# Editing a nanobody against UreE

The starting design is a 125-residue nanobody modelled against urease accessory protein UreE from Chamaesiphon, or possibly one domain of it. All structures and effects on binding here are a prediction model's estimates, presumably reasonable but never measured.

Target: MSNDSSSTTAIAIDRKLDRHHHSSSPLLLWLTAEERTRSRHHFITADGTPVSLQLPRGTVLVDGDLLGSETTGVVVKVAAKPEPVLTVTSENAIDLLRAAYHLGNRHVSLEIAPTYLRLTPDSVLERMLVQLGDLQVVAEIAPFSPQGGAYRHQH

Starting nanobody: QVQLVESGGGSVQAGGSLRLSCAASGKINPHQFMGWFRQAPGKEREGVAALALASGRTYYADSVKGRFTVSLDNAKNTVYLQMNSLKPEDTALYYCAAYYPSSGTKFDLSGAAYWGQGTQVTVSA

Numbering is sequential along each chain and follows no antibody scheme.

CDR3 supplies much of the interface. Its Y100 rests against target W30, K81 and P82, its S102 hydrogen-bonds to target E35 and K81, and its backbone pairs with the target's at H42, I44 and P82. In CDR1, H31 lies against target L28, W30 and A46, while CDR2 meets the target from D47 to T49. Each mutant is made from, and compared with, the baseline, meaning the best design so far.

## 1. Y100D/Y114F

Binder Y100 sits against target W30, K81 and P82, while Y114, also in CDR3, grazes target I141. Computed binding goes down sharply. The mutant has no reliable pose, so its contacts are unknown, but a short, charged aspartate probably makes a poor substitute for a ring beside tryptophan and proline.

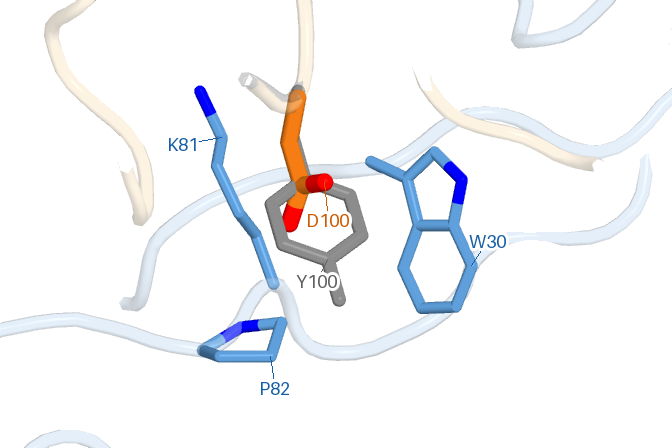
Y100D laid onto the baseline pose near target W30, K81 and P82, with the old side chain gray, the new one orange and target residues blue. Dashes in these pictures mark polar contacts in a single prediction; only those that persist from model to model count as bonds in the text.

## 2. Y100D/S110N

The same aspartate now comes with an edit to binder S110, which hydrogen-bonds to target K81. This mutant scores far below the baseline and cannot be placed confidently. Suspicion falls on the shared Y100D, though neither mutant isolates it.

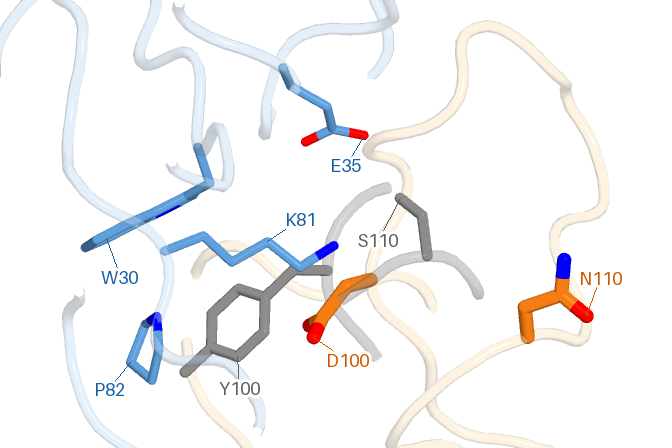
Y100D/S110N with target W30, E35, K81 and P82.

## 3. Y100L/D108K

Leucine replaces the binder's Y100 ring, and lysine replaces its D108, which lies near the like charge of target E35. The pair is predicted to be harmful. L100 keeps target W30 and K81 but loses P82, K108 finds no lasting partner, and binder H31 loses its backbone hydrogen bond to target W30. Any relief of repulsion seems too small to repay the lost packing.

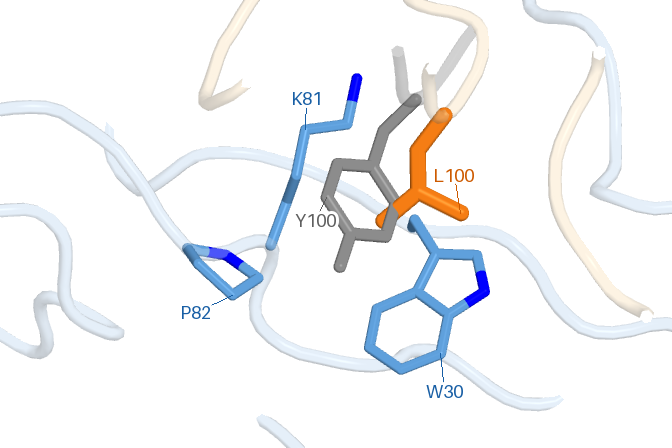
Y100L beside target W30, K81 and P82.

## 4. Y100I/G111D

Isoleucine takes the place of binder Y100, and aspartate that of G111, a CDR3 residue that skims target T32, K81 and P82. Computed binding falls steeply, and no dependable pose emerges. The missing ring, crowding where glycine leaves room, or both could be responsible.

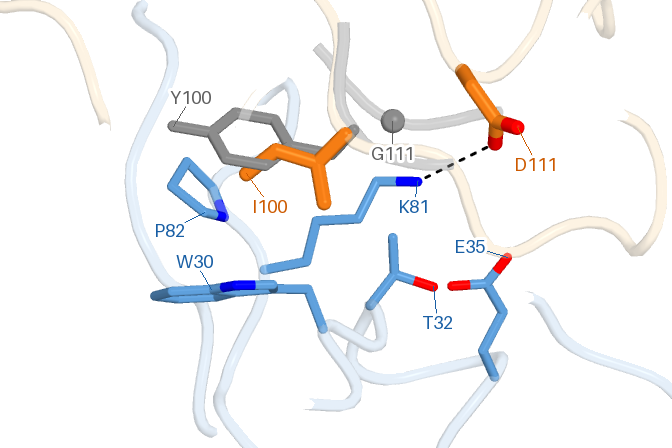
Y100I/G111D among target W30, T32, E35, K81 and P82.

## 5. S103N/T105V

In CDR3, S103 lightly touches target E35, H42, F43 and I44, and T105 brushes target I44. The edits are predicted to be harmless, but bring no clear gain and are not kept. N103 hydrogen-bonds to target H41, while V105 has no consistent contact. The new bond may be worth little, or the edits may offset each other.

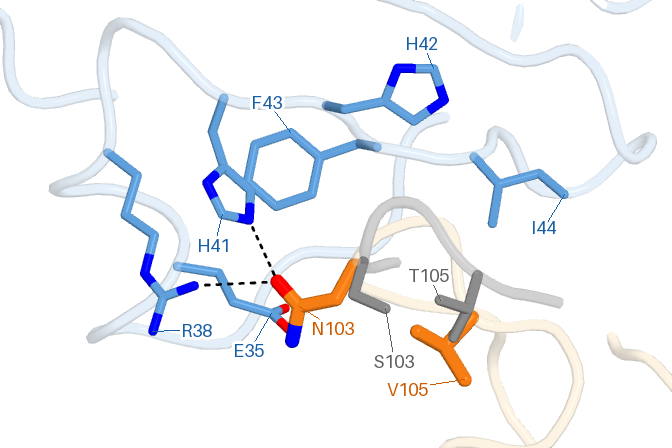
S103N/T105V with target E35, R38 and H41 through I44.

## 6. S102L

Binder S102 hydrogen-bonds to target E35 and K81 and pairs its backbone with target I44. With leucine there, the mutant scores far below the baseline. Its pose is uncertain, but leucine has no hydroxyl for those charged partners and is probably too bulky for the space.

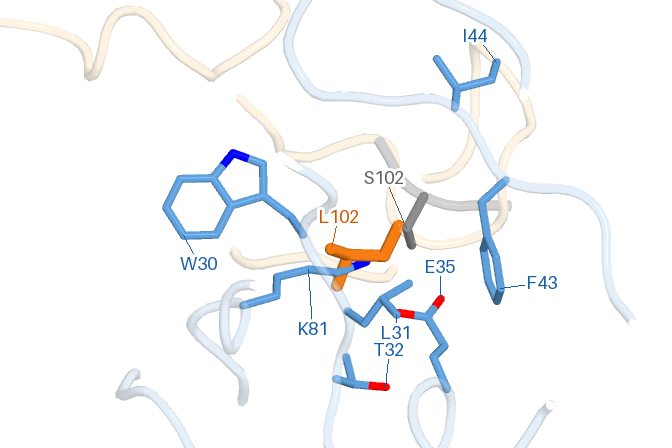
S102L laid onto the baseline pose, with target residues including W30, E35, I44 and K81.

## 7. P101A

P101, in CDR3, makes only glancing contact with target W30, I44 and T45. Computed binding goes up with alanine, and this mutant becomes the baseline. A101 itself only brushes target I44 and T45, but binder S102 gains a hydrogen bond to the backbone of target W30, while binder F33 loses its packing against target G48. Removing proline's backbone constraint may let the loop settle more comfortably.

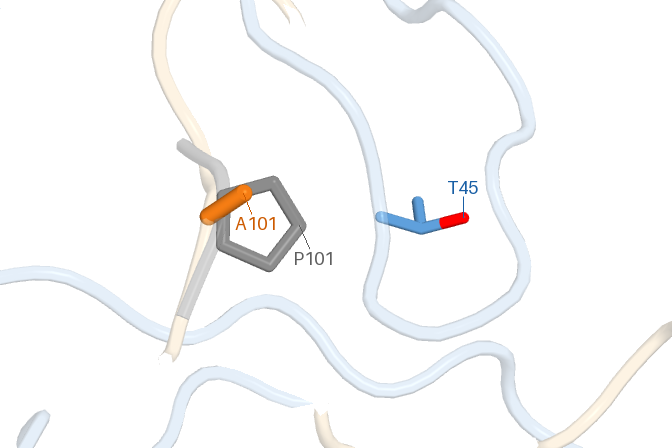
P101A next to target T45.

## 8. T105S/K106W

Binder T105 has no regular partner in this baseline, and its neighbour K106 leans on target I44. The pair is predicted to be very helpful, and both edits are carried forward.

W106 lies against target D4, I44 and P50 and hydrogen-bonds to the backbone of target G48, whereas S105 merely grazes I44. Binder A101 gains packing with target I44 and a backbone hydrogen bond to target K81, and binder S103 settles against target F43. The hydrogen bonds from binder H31 and S102 to target W30 are lost, as is that from S102 to target K81. Tryptophan, with its broad ring and NH donor, is the likelier contributor, though it is not tested alone.

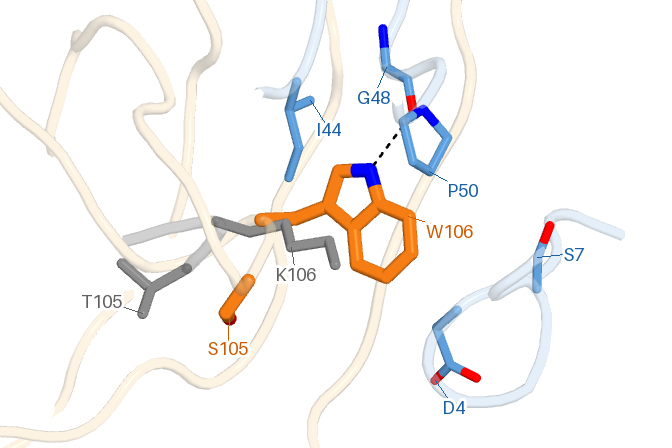
T105S/K106W with target D4, S7, I44, G48 and P50.

## 9. S102V/A112L

Binder S102 bonds to target E35 and the backbone of target I44, while binder A112 rests on target P82 and pairs with its backbone. Computed binding drops a long way. V102 retains only faint contacts, and L112 meets target I141 instead of P82. Hydrogen bonds from binder A101 to target K81 and from binder S110 to target E35 also disappear. Larger nonpolar side chains at these sites appear to disturb the loop's polar anchoring.

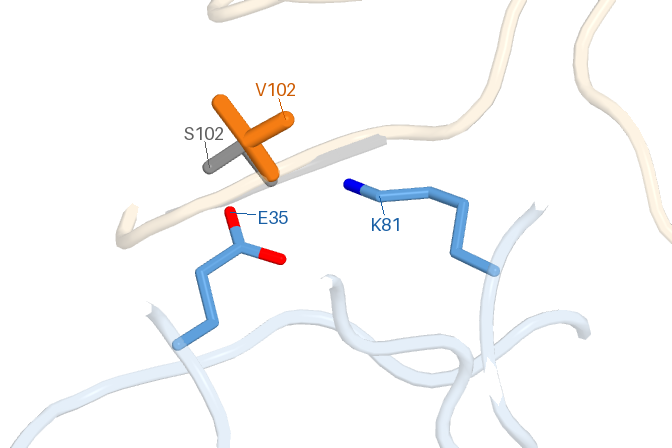
S102V beside target E35 and K81.

## 10. Y100E/S103R

These edits put charges in place of binder Y100, against target W30, K81 and P82, and binder S103, against target F43. The result scores far below the baseline, without a trustworthy pose. Glutamate probably suits the ring's site poorly, and arginine may be repelled by target R38, but the effects cannot be separated.

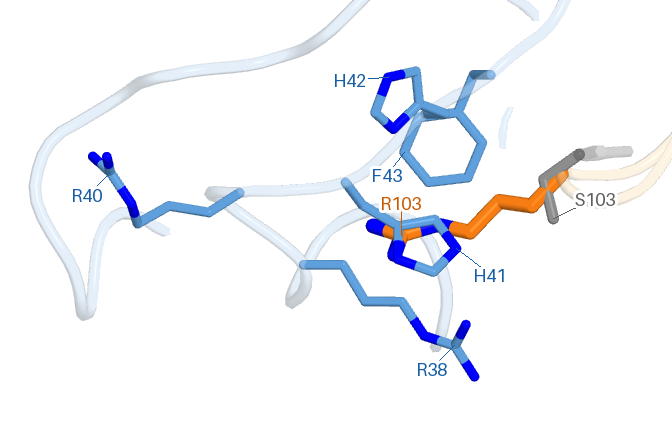
S103R laid onto the baseline pose near target R38, R40, H41, H42 and F43.

## 11. S55E/G111E

S55, in CDR2, touches target D47 and hydrogen-bonds to its backbone. Binder G111 skims target T32 and K81 through P84. Glutamate at both sites is predicted to be very harmful, and the model cannot settle on a pose. Crowding or repulsion is plausible, since the new acids would lie near target D47 and E83.

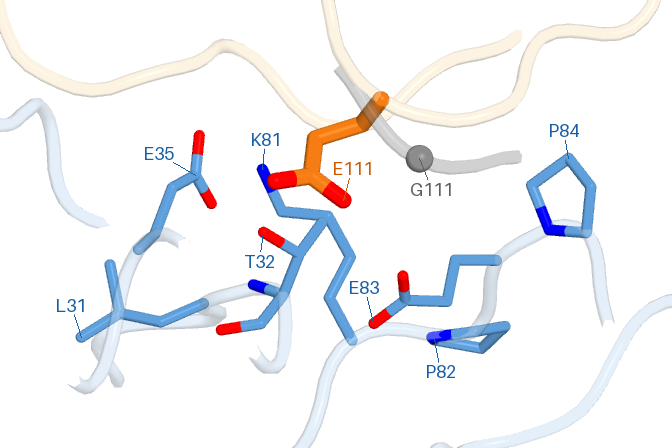
G111E laid onto the baseline pose, with target residues including T32, E35 and K81 through P84.

## 12. F33I/W106I

F33, in CDR1, lightly touches target I44, T45, A46 and G48. Binder W106 covers target D4, I44 and P50 and bonds to G48. With isoleucine replacing both rings, computed binding goes down heavily. I33 just reaches target A46, and I106 only grazes target I44 and G48, although binder A112 gains contact with target I141. Losing tryptophan's packing and hydrogen bond is the likeliest cause, with F33I possibly adding to it.

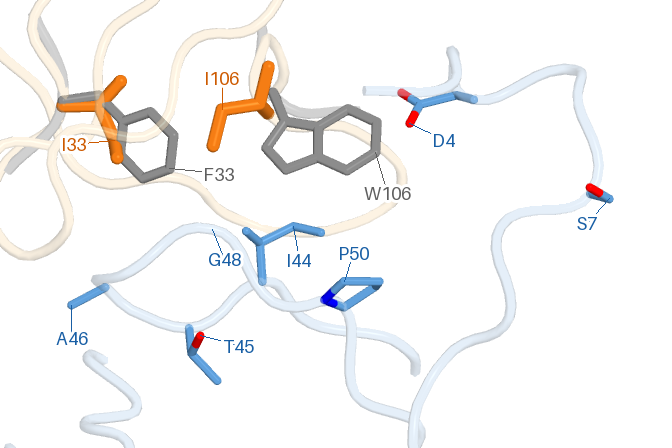
F33I/W106I with target residues including D4, I44, A46, G48 and P50.

## 13. F33L/A52G

Binder F33, with its light contacts around target I44 and G48, becomes leucine, and A52 in CDR2 gives up the methyl group that meets target D47. The mutant scores far below the baseline. There is no reliable pose to explain so large a loss, though both residues may help hold the binding loops in shape.

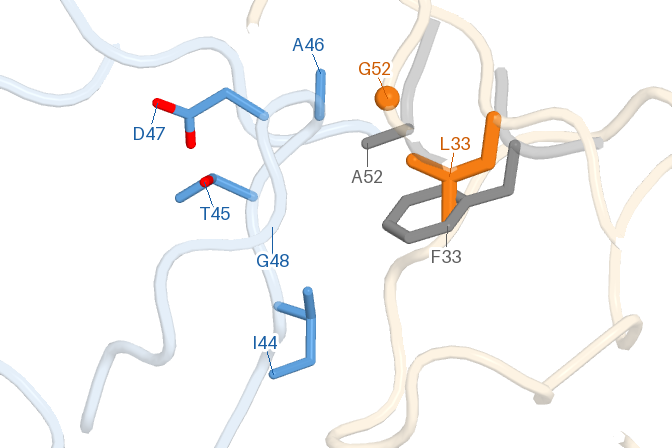
F33L/A52G alongside target I44 through G48.

## 14. Y100F/S103N

Binder Y100, against target W30, K81 and P82, loses its hydroxyl, and binder S103, against target F43, becomes asparagine. Computed binding goes up, so both edits join the baseline.

F100 keeps the same partners, suggesting that the hydroxyl is dispensable, and N103 hydrogen-bonds to target R38 and H41. Binder F33 gains packing with target I44 and G48. Backbone pairing forms between binder G104 and target H42 but is lost between binder S102 and target I44. Neither edit can take sole credit, and S103N brings no clear gain alongside T105V in mutant 5.

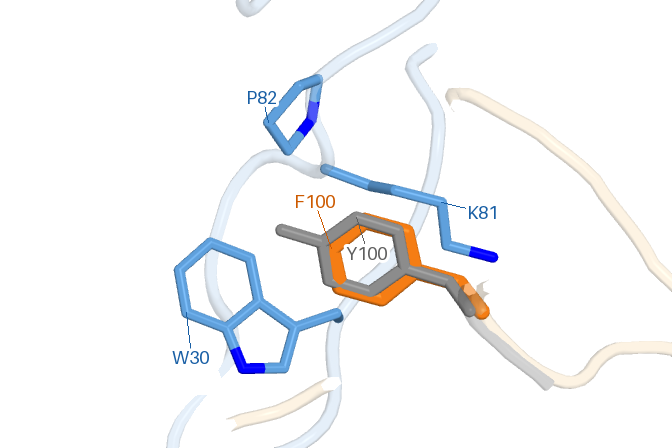
Y100F against target W30, K81 and P82.

## 15. Y59R/F100L

Y59, in CDR2, rests on target G48 and bonds to its backbone, while binder F100 covers target W30, K81 and P82. The pair is predicted to be strongly harmful. R59 contacts target S6 instead, and L100 again misses target P82. Binder F33 and A101 lose their packing with target I44, and new contacts with target W30, A46 and D47 evidently do not compensate. Each lost ring may have helped to seat its loop.

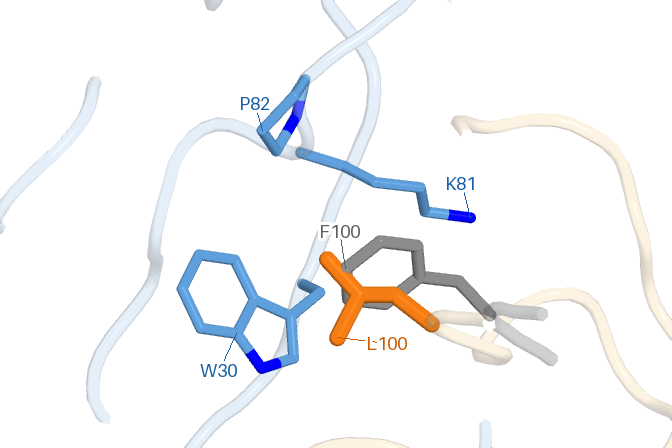
F100L with target W30, K81 and P82.

## 16. S102R/G111H

Binder S102 hydrogen-bonds to target E35, and binder G111 lies close to target T32 and K81 through P84. Enlarging both sends computed binding far down and leaves the pose unresolved. Arginine could in principle pair with E35, but lack of room at either site would fit the earlier mutants.

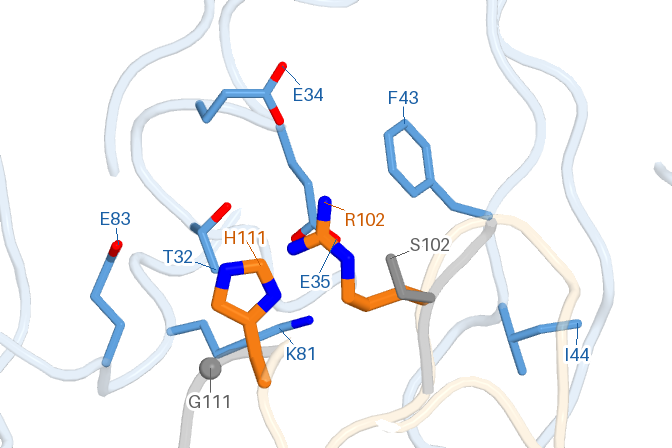
S102R/G111H laid onto the baseline pose, with target residues including T32, E35, I44, K81 and E83.

## 17. N103Q

Binder N103 hydrogen-bonds to target R38 and H41, and glutamine carries the same amide one carbon farther out. This mutant scores below the baseline. Q103 only brushes target H41 and H42, and the backbone bonds from binder A101 to target K81 and binder G104 to target H42 are lost. The amide's reach apparently matters as well as its chemistry.

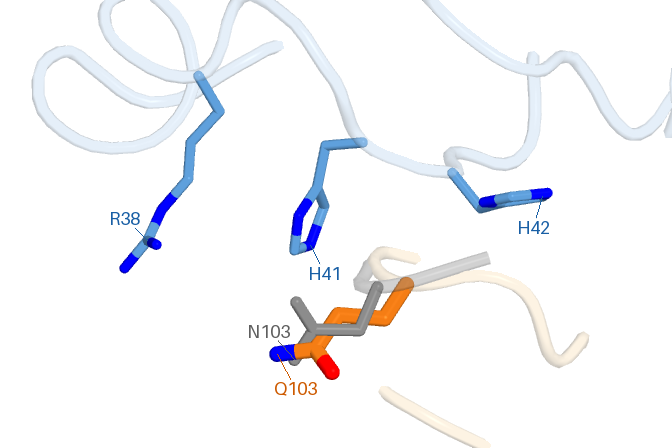
N103Q near target R38, H41 and H42.

## The best design and what the target wants

Mutant 14 is the best overall. It carries Y100F/P101A/S103N/T105S/K106W, all in CDR3, and has a confidently modelled interface with computed binding far above that of the start.

Final nanobody: QVQLVESGGGSVQAGGSLRLSCAASGKINPHQFMGWFRQAPGKEREGVAALALASGRTYYADSVKGRFTVSLDNAKNTVYLQMNSLKPEDTALYYCAAYFASNGSWFDLSGAAYWGQGTQVTVSA

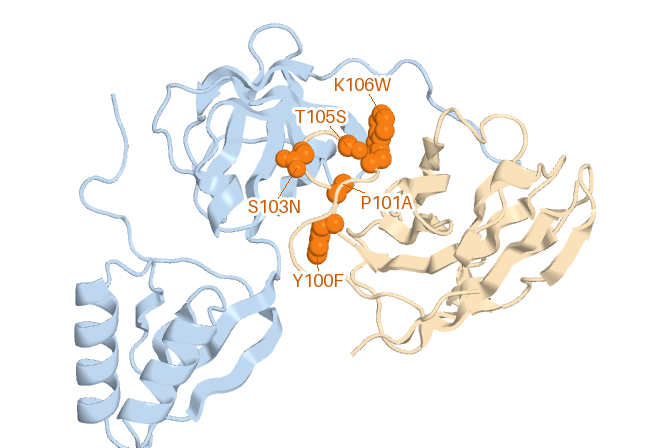
The whole final complex, with the target pale blue, the binder pale orange and side chains that differ from the start as orange spheres.

The predictions favor two aromatic anchors in CDR3: phenylalanine or tyrosine at 100, against target W30, K81 and P82, and tryptophan at 106, against target I44 and P50. Between them, they favor alanine over proline at 101, a small polar serine at 102 for target E35, and asparagine over glutamine at 103 for target R38 and H41. Binder G104 and A112 pair with the target backbone, and binder S110 bonds to target E35 and K81. Outside CDR3, the best model keeps binder H31 against target W30, and binder F33, A52, S55, R57 and Y59 around the target stretch from I44 to T49.

The predictions disfavor acidic or aliphatic residues at binder position 100, extra bulk at 102, 111 or 112, acids near target D47 and E83, and removal of the binder's rings at 33, 59 or 106. Most of these lessons rest on paired edits. Only the preferences for A101 over proline, S102 over leucine and N103 over glutamine come from single edits.